# Nanobody variants against a DUF1878 family protein

The target is a DUF1878 family protein from Bacillaceae.

Target sequence: MTMNERLLEILFREVVASLAPEKRKVYEFIVNLEDELASKSQTPEEFLGLLKNHSPHQKAANEFNLTFGKTLMLMHEIEDEITTKLELRSSKIKWIDCTEHIKINQEYNKIYLLLS

Starting nanobody, numbered sequentially along its chain: QVQLQESGGGLVQPGGSLRLSCAASGFILVRYMDNWVRQAPEKGLEWVSAISDNGKNIYYKDSVKGRFTVSRDNAKNTLYLQMNSLKPEDAAQYYCAKSKMSSFGKLDYRGQGTQVTVSS

Structure prediction before any mutation:
């Protein structure tokens, strides 16, 4: 795993951790179910069938006392928030990584900074 | 705005190999599957392969299993298709495409494609 791939994984985990607790719980519930169903399928048709039969969004609606429609809207909002935060943090890290003029003891050092 | 750009197509003899690439730019997409689809002349789009964003779920059309390998490089935001043992029936315009995992089968984004020609 390259340094950039490891950094991206850290950013993703931190962005998910930064979600409001109620949003994070819903997101993780749905994602864990989706990933479980995908792991049990061998074809796209089988995966689609499992999604229809097990409905991760309906199960989340039941678990968190939401309507199905509210759950779909909430998941969309959560995914947009993750994308926005990830793009922002990824952009800031690239900017800091490009500032190579910082000297310490007359040597240039790379600094990786995670901003929240 | 998500943009996809395929490359790596070309002319190859039967039994030959090609490696296709798909560079993605624009918004970072969450909970998406990456797909390879293809279209031969006078035919509809045919799904070829898919890989989940975490790389753990990989799917192939039966006719390409064992010959094609899909992969991702998340640091480069690039999707690959290694095509070995190419046959004349594999000749087509190849597209990369993205679909939401929850609505797998509906392609939200598609590139312009790269041509694969297999001839003696």
């Amino acid at each position: 795993m390259t340094m950039n791939e490891r950094l991206l994984e850290i950013l993703f985990r931190e962005v998910v951790a930064s979600l409001a607790p109620e949003k994070r719980k819903v997101y993780e519930f749905i994602v864990n179910l989706e990933d479980e169903l995908a792991s049990k399928s061998q074809t796209p048709e089988e995966f689609l069938g499992l999604l229809k039969n097990h409905s991760p969004h309906q199960k989340a609606a039941n678990e968190f006392n939401l309507t199905f429609g509210k759950t779909l809207m909430l998941m969309h909002e959560i995914e947009d928030e993750i994308t926005t935060k990830l793009e922002l943090r990824s952009s800031k890290i690239k900017w800091i990584d490009c500032t190579e003029h910082i000297k310490i003891n007359q040597e240039y050092n790379k600094i990786y900074l995670l901003l929240s | 705005q998500v943009q996809l750009q395929e490359s790596g197509g070309g002319l190859v003899q039967p039994g030959g190999s090609l490696r296709l690439s798909c560079a993605a730019s624009g918004f970072i997409l969450v909970r998406y599957m990456d797909n390879w689809v293809r279209q031969a002349p006078e035919k509809g789009l045919e799904w070829v392969s898919a890989i989940s964003d975490n790389g753990k779920n990989i799917y192939y059309k039966d006719s390409v299993k064992g010959r094609f390998t899909v992969s991702r490089d998340n640091a480069k935001n690039t999707l690959y298709l290694q095509m070995n043992s190419l046959k004349p029936e594999d000749a087509a315009q190849y597209y990369c495409a993205k679909s939401k995992m929850s609505s797998f089968g509906k392609l939200d984004y598609r590139g312009q494609g790269t041509q694969v020609t297999v001839s003696s």

Every outcome here is computed from predicted structures, and nothing is measured.

Round 1. Assuming the binder acquires M101F in CDR3, the complex is predicted to be about as stable as before. Like methionine, phenylalanine rests against target F47, and it also reaches target E34. Binder V30 and M33 pick up target I82 and F47, respectively, but the added contacts bring no clear benefit. The starting design remains the current lead.

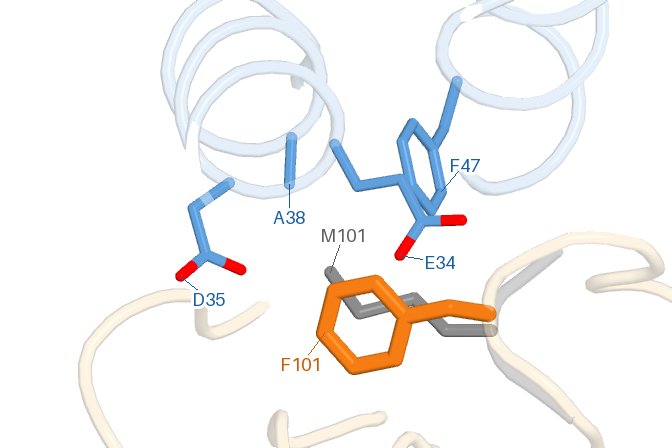
M101F beside target E34, D35, A38 and F47, with the old side chain gray, the new one orange and target residues blue. The close-ups each come from a single predicted structure, whose polar contacts are dashed; a bond that most other predictions lack is treated as absent in the text.

Round 2. Mutant S102Y, in CDR3, shows diminished predicted binding. Serine only grazes target E34, L51 and H57, whereas tyrosine lies against E34, A38 and F47 and hydrogen-bonds to D35. The binder shifts, and its I28 gains target L8 but loses packing against E87 and a backbone hydrogen bond to T83. Accommodating the ring apparently costs more than it returns.

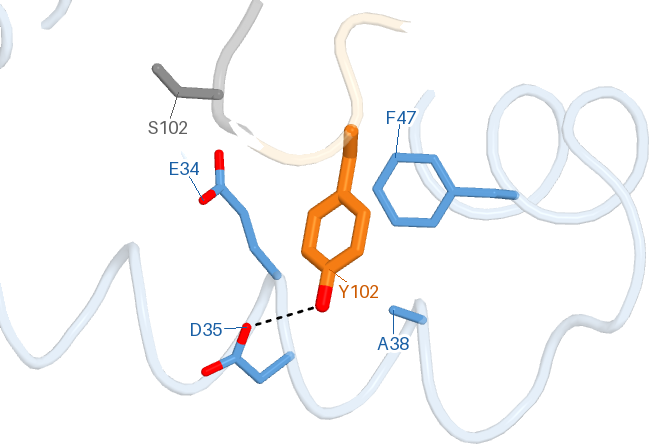
S102Y with target E34, D35, A38 and F47, the old binder superimposed on the new pose.

Round 3. With N57I in CDR2, the modelled association seems to deteriorate. Both side chains touch target A38, so the contacts do not explain the difference. A polar amide may suit this spot, at the end of a target helix, better than a hydrocarbon.

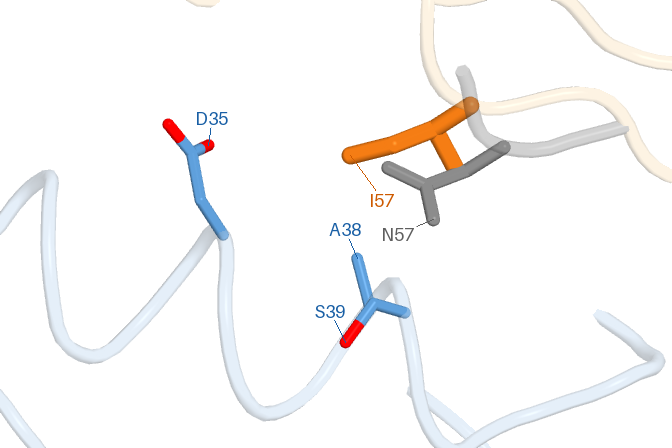
N57I near target D35, A38 and S39.

Round 4. If the binder takes on R31I in CDR1, the complex is expected to be far less stable. Arginine leans on target V31 and forms salt bridges with E34 and D35. Isoleucine cannot pair with these acids, which probably explains why the variant has no reliable placement on the target.

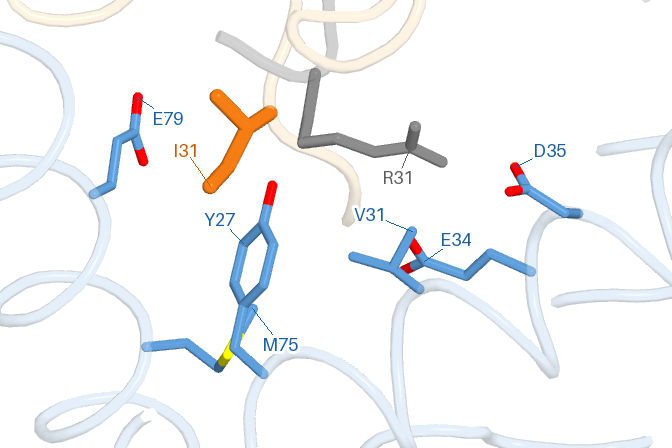
R31I with target Y27, V31, E34, D35 and E79.

Round 5. For mutant N57L, computed binding is greatly diminished. Asparagine sits against target A38, but the leucine variant cannot be positioned with confidence. Two differently shaped aliphatic residues now fare worse here, suggesting that polarity matters.

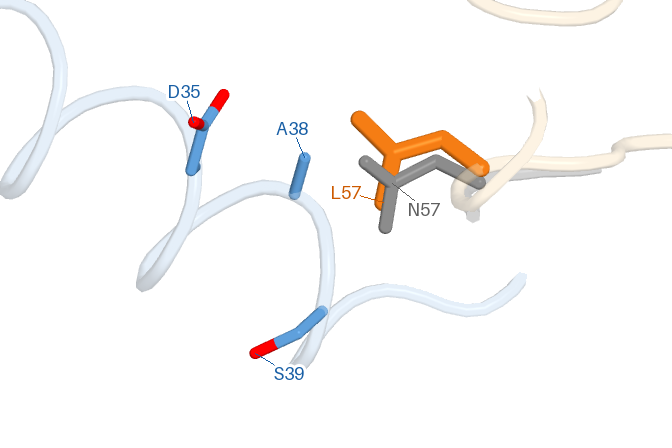
N57L, overlaid on the earlier design's pose, near target D35, A38 and S39.

Round 6. With R31K, the predicted association deteriorates sharply. Lysine keeps the positive charge, yet no dependable binding mode emerges. Charge alone therefore seems insufficient: bridging target E34 and D35 may require arginine's reach and its broad guanidinium group, which can donate several hydrogen bonds.

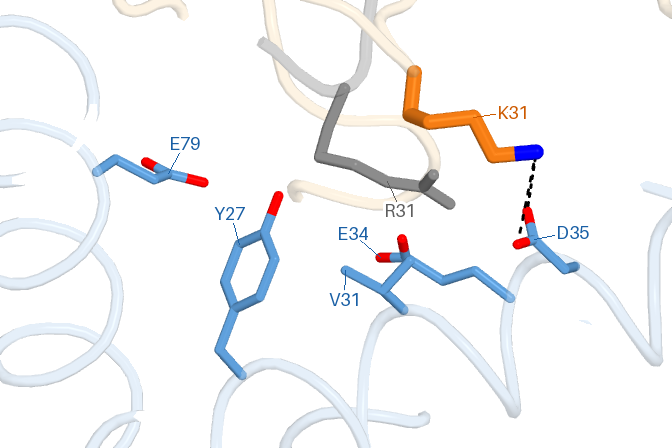
R31K beside target Y27, V31, E34, D35 and E79.

Round 7. Should the binder acquire N54I in CDR2, the complex is predicted to be less stable. Asparagine just brushes target D35, while isoleucine makes no consistent contact, and binder Y59 loses its hydrogen bond to target S41. The swap may leave a hydrophobic group exposed or disturb the loop.

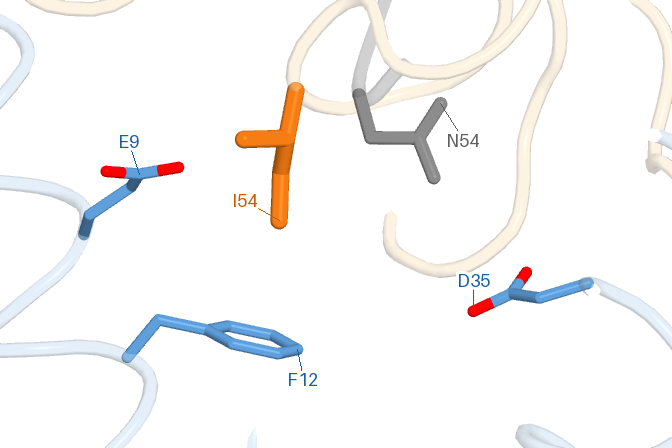
N54I with target E9, F12 and D35.

Round 8. Mutant I28E, in CDR1, has diminished modelled binding. The backbone hydrogen bonds to target T83 and E87 survive, but packing against L86 and E87 disappears. New contacts from binder V30 to target I82 and from binder M33 to target F47 do not compensate. A negative charge next to target E87 is a plausible liability.

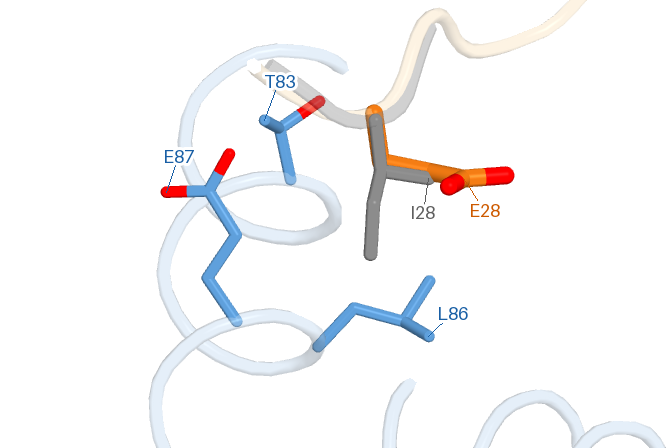
I28E next to target T83, L86 and E87.

Round 9. With S102F, the computed association seems to deteriorate severely. The small serine fits beside target E34, L51 and H57 with little contact, whereas the phenylalanine variant finds no convincing position. As with tyrosine, crowding is the likely problem, and this ring also lacks a hydroxyl to offer target D35.

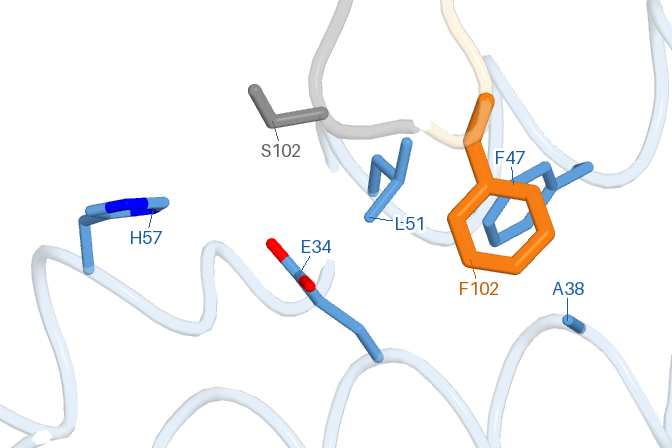
S102F, overlaid on the earlier design's pose, with target E34, A38, F47, L51 and H57.

Round 10. Assuming the binder acquires V30I in CDR1, the complex is expected to be more stable. Valine only skims target Y27, E79, I82 and T83; isoleucine, one carbon larger, settles against the last three and probably fills spare room along that helix. Binder N74 gains contact with target E5, while binder I28 loses its backbone hydrogen bond to target T83. This variant becomes the current lead.

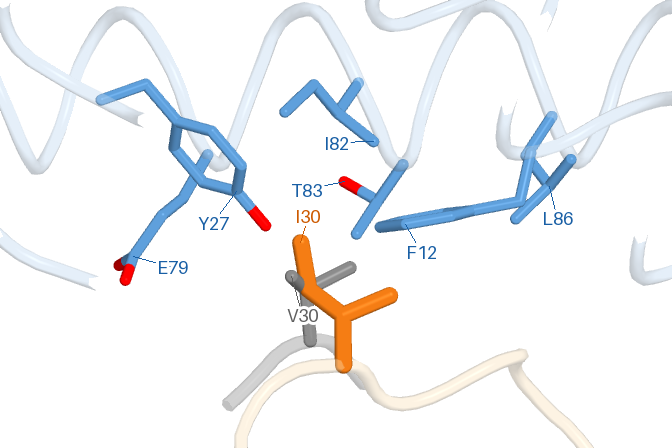
V30I among target Y27, E79, I82 and T83.

Round 11. Mutant R31K, now made alongside I30, again shows greatly diminished predicted binding. The arginine's salt bridges to target E34 and D35 give way to a complex with no trustworthy geometry. Closer packing by the neighbouring residue evidently does not make lysine an adequate substitute.

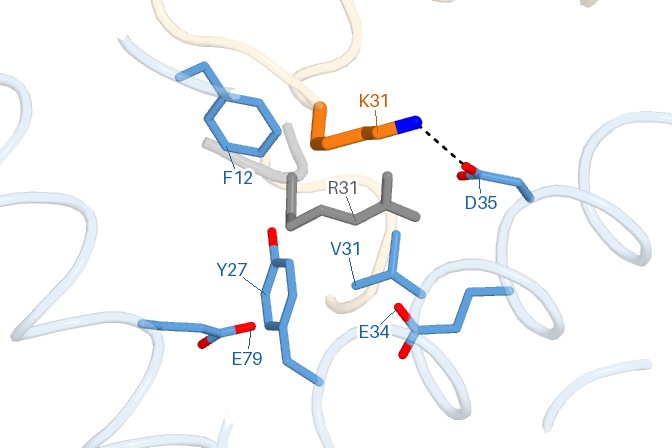
R31K with target F12, Y27, V31, E34, D35 and E79.

Round 12. With M101I, the modelled association deteriorates greatly. Both residues contact target F47, so the contacts leave this loss unexplained. Since phenylalanine is tolerated in the starting design, the difficulty may be isoleucine's shorter reach or its branching next to the backbone.

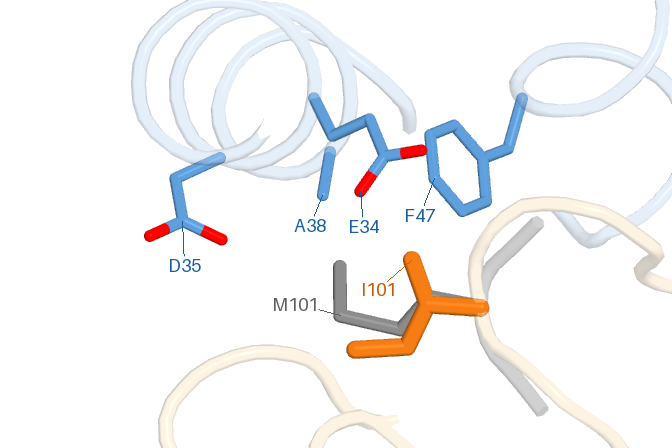
M101I near target E34, D35, A38 and F47.

Round 13. If the binder carries R31M, the complex is predicted to be less stable. The nanobody adopts a different pose, with methionine against target F12, Y27, E79 and I82 instead of arginine's partners V31, E34 and D35. This largely hydrophobic alternative apparently cannot repay the lost salt bridges.

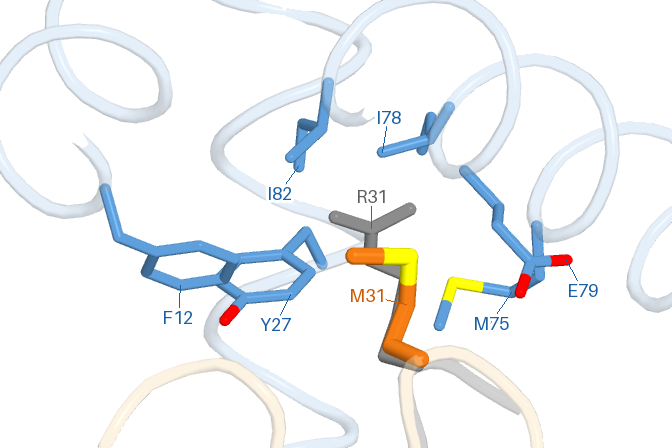
R31M with target F12, Y27, E79 and I82, the old binder superimposed on the new pose.

Round 14. For mutant I28T, computed binding is enhanced. Threonine keeps the packing and backbone hydrogen bond to target E87, trades contact with L86 for T83, and adds a side-chain hydrogen bond to E87. A neutral hydroxyl donor plausibly suits this acid better than either isoleucine or glutamate. Although binder Y59 and N74 lose touch with target T43 and E5, respectively, the swap joins V30I in the current lead.

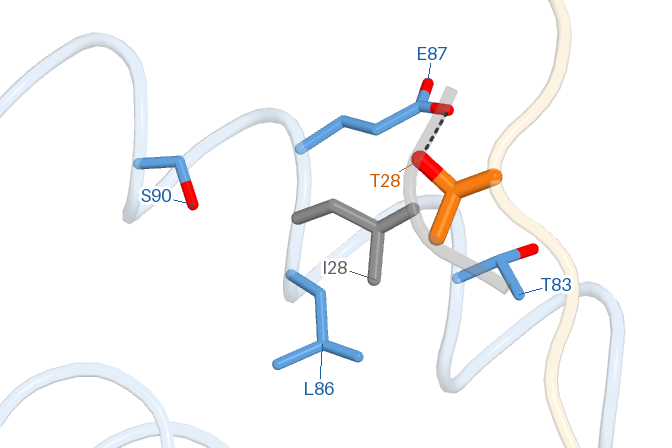
I28T beside target T83, L86, E87 and S90.

Round 15. With R31N, the predicted association seems to worsen steeply, and the binder's placement becomes uncertain. Asparagine is polar but short and uncharged, so it presumably cannot reproduce arginine's hold on target E34 and D35.

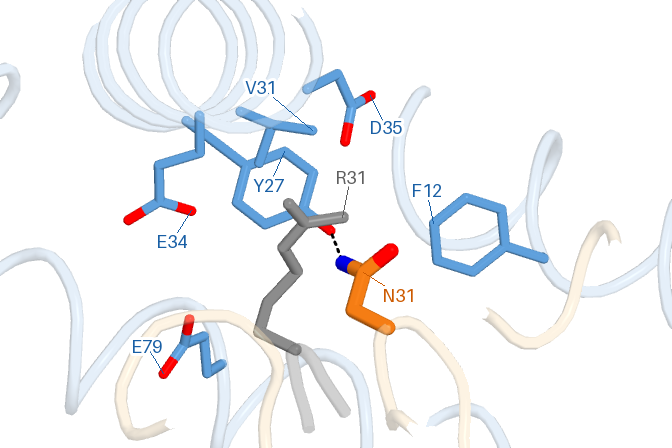
R31N near target Y27, V31, E34 and D35.

Round 16. Assuming the binder acquires F104P in CDR3, the complex is expected to be far more stable. Phenylalanine touches target P44 and F47; proline, though smaller, keeps both and adds L48 and L51. Its compact, rigid ring may let the loop sit closer to this hydrophobic patch. Binder N57 gains target S39, and binder Y59 gains target T43 and P44 while giving up its hydrogen bond to S41. Binder T28 loses contact with target T83. The swap is carried into the current lead.

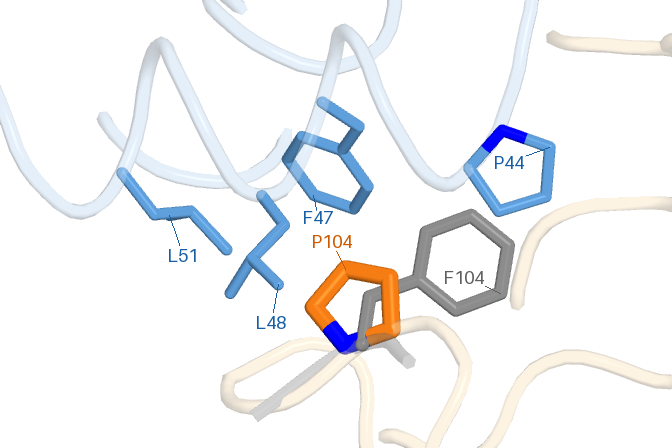
F104P with target P44, F47, L48 and L51.

Round 17. Mutant Y59S, in CDR2, has greatly diminished predicted binding. Tyrosine lies along target S41, Q42, T43 and P44 and hydrogen-bonds to the backbone of A38. With serine, no credible arrangement is found, probably because it retains a hydroxyl without the ring's surface or reach.

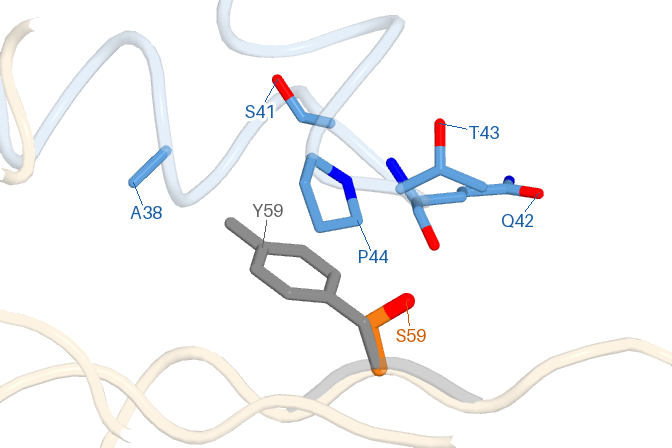
Y59S, overlaid on the earlier design's pose, with target A38, S41, Q42, T43 and P44.

The best design overall combines I28T, V30I and F104P. Its interface is modelled with confidence, and it is predicted to bind far better than the starting nanobody.

Final sequence: QVQLQESGGGLVQPGGSLRLSCAASGFTLIRYMDNWVRQAPEKGLEWVSAISDNGKNIYYKDSVKGRFTVSRDNAKNTLYLQMNSLKPEDAAQYYCAKSKMSSPGKLDYRGQGTQVTVSS

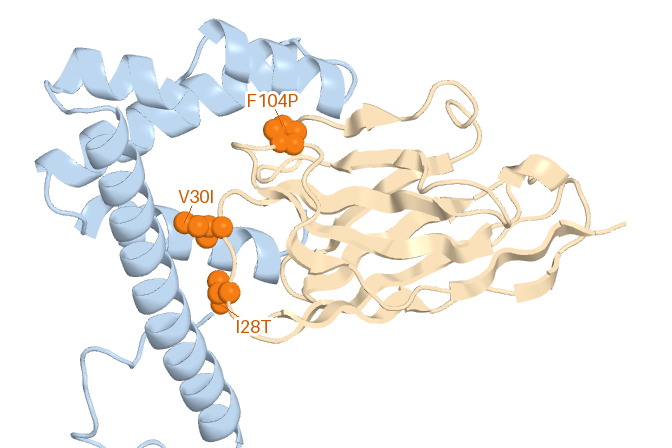
The whole final complex, with the target pale blue, the binder pale orange and side chains that differ from the start as orange spheres.

Against this target, the predictions favor a binder that pairs with the acidic residues while fitting closely against the helices. In CDR1, they favor arginine at 31 to bridge target E34 and D35, isoleucine at 30 against target E79, I82 and T83, and threonine at 28 to hydrogen-bond with target E87. In CDR2, they favor tyrosine at 59 along target residues 41 to 44, and asparagine at 57, which in the final model hydrogen-bonds to the backbone of target S39. In CDR3, they favor proline at 104 on the target's P44, F47, L48 and L51 patch, with methionine at 101 also covering F47; phenylalanine at 101 does about as well in the starting design.

The predictions disfavor every tested replacement of binder R31, even lysine. They also weigh against an acid at binder position 28, aliphatic residues at 54 or 57, a small side chain at 59, isoleucine at 101 and aromatic bulk in place of serine at 102.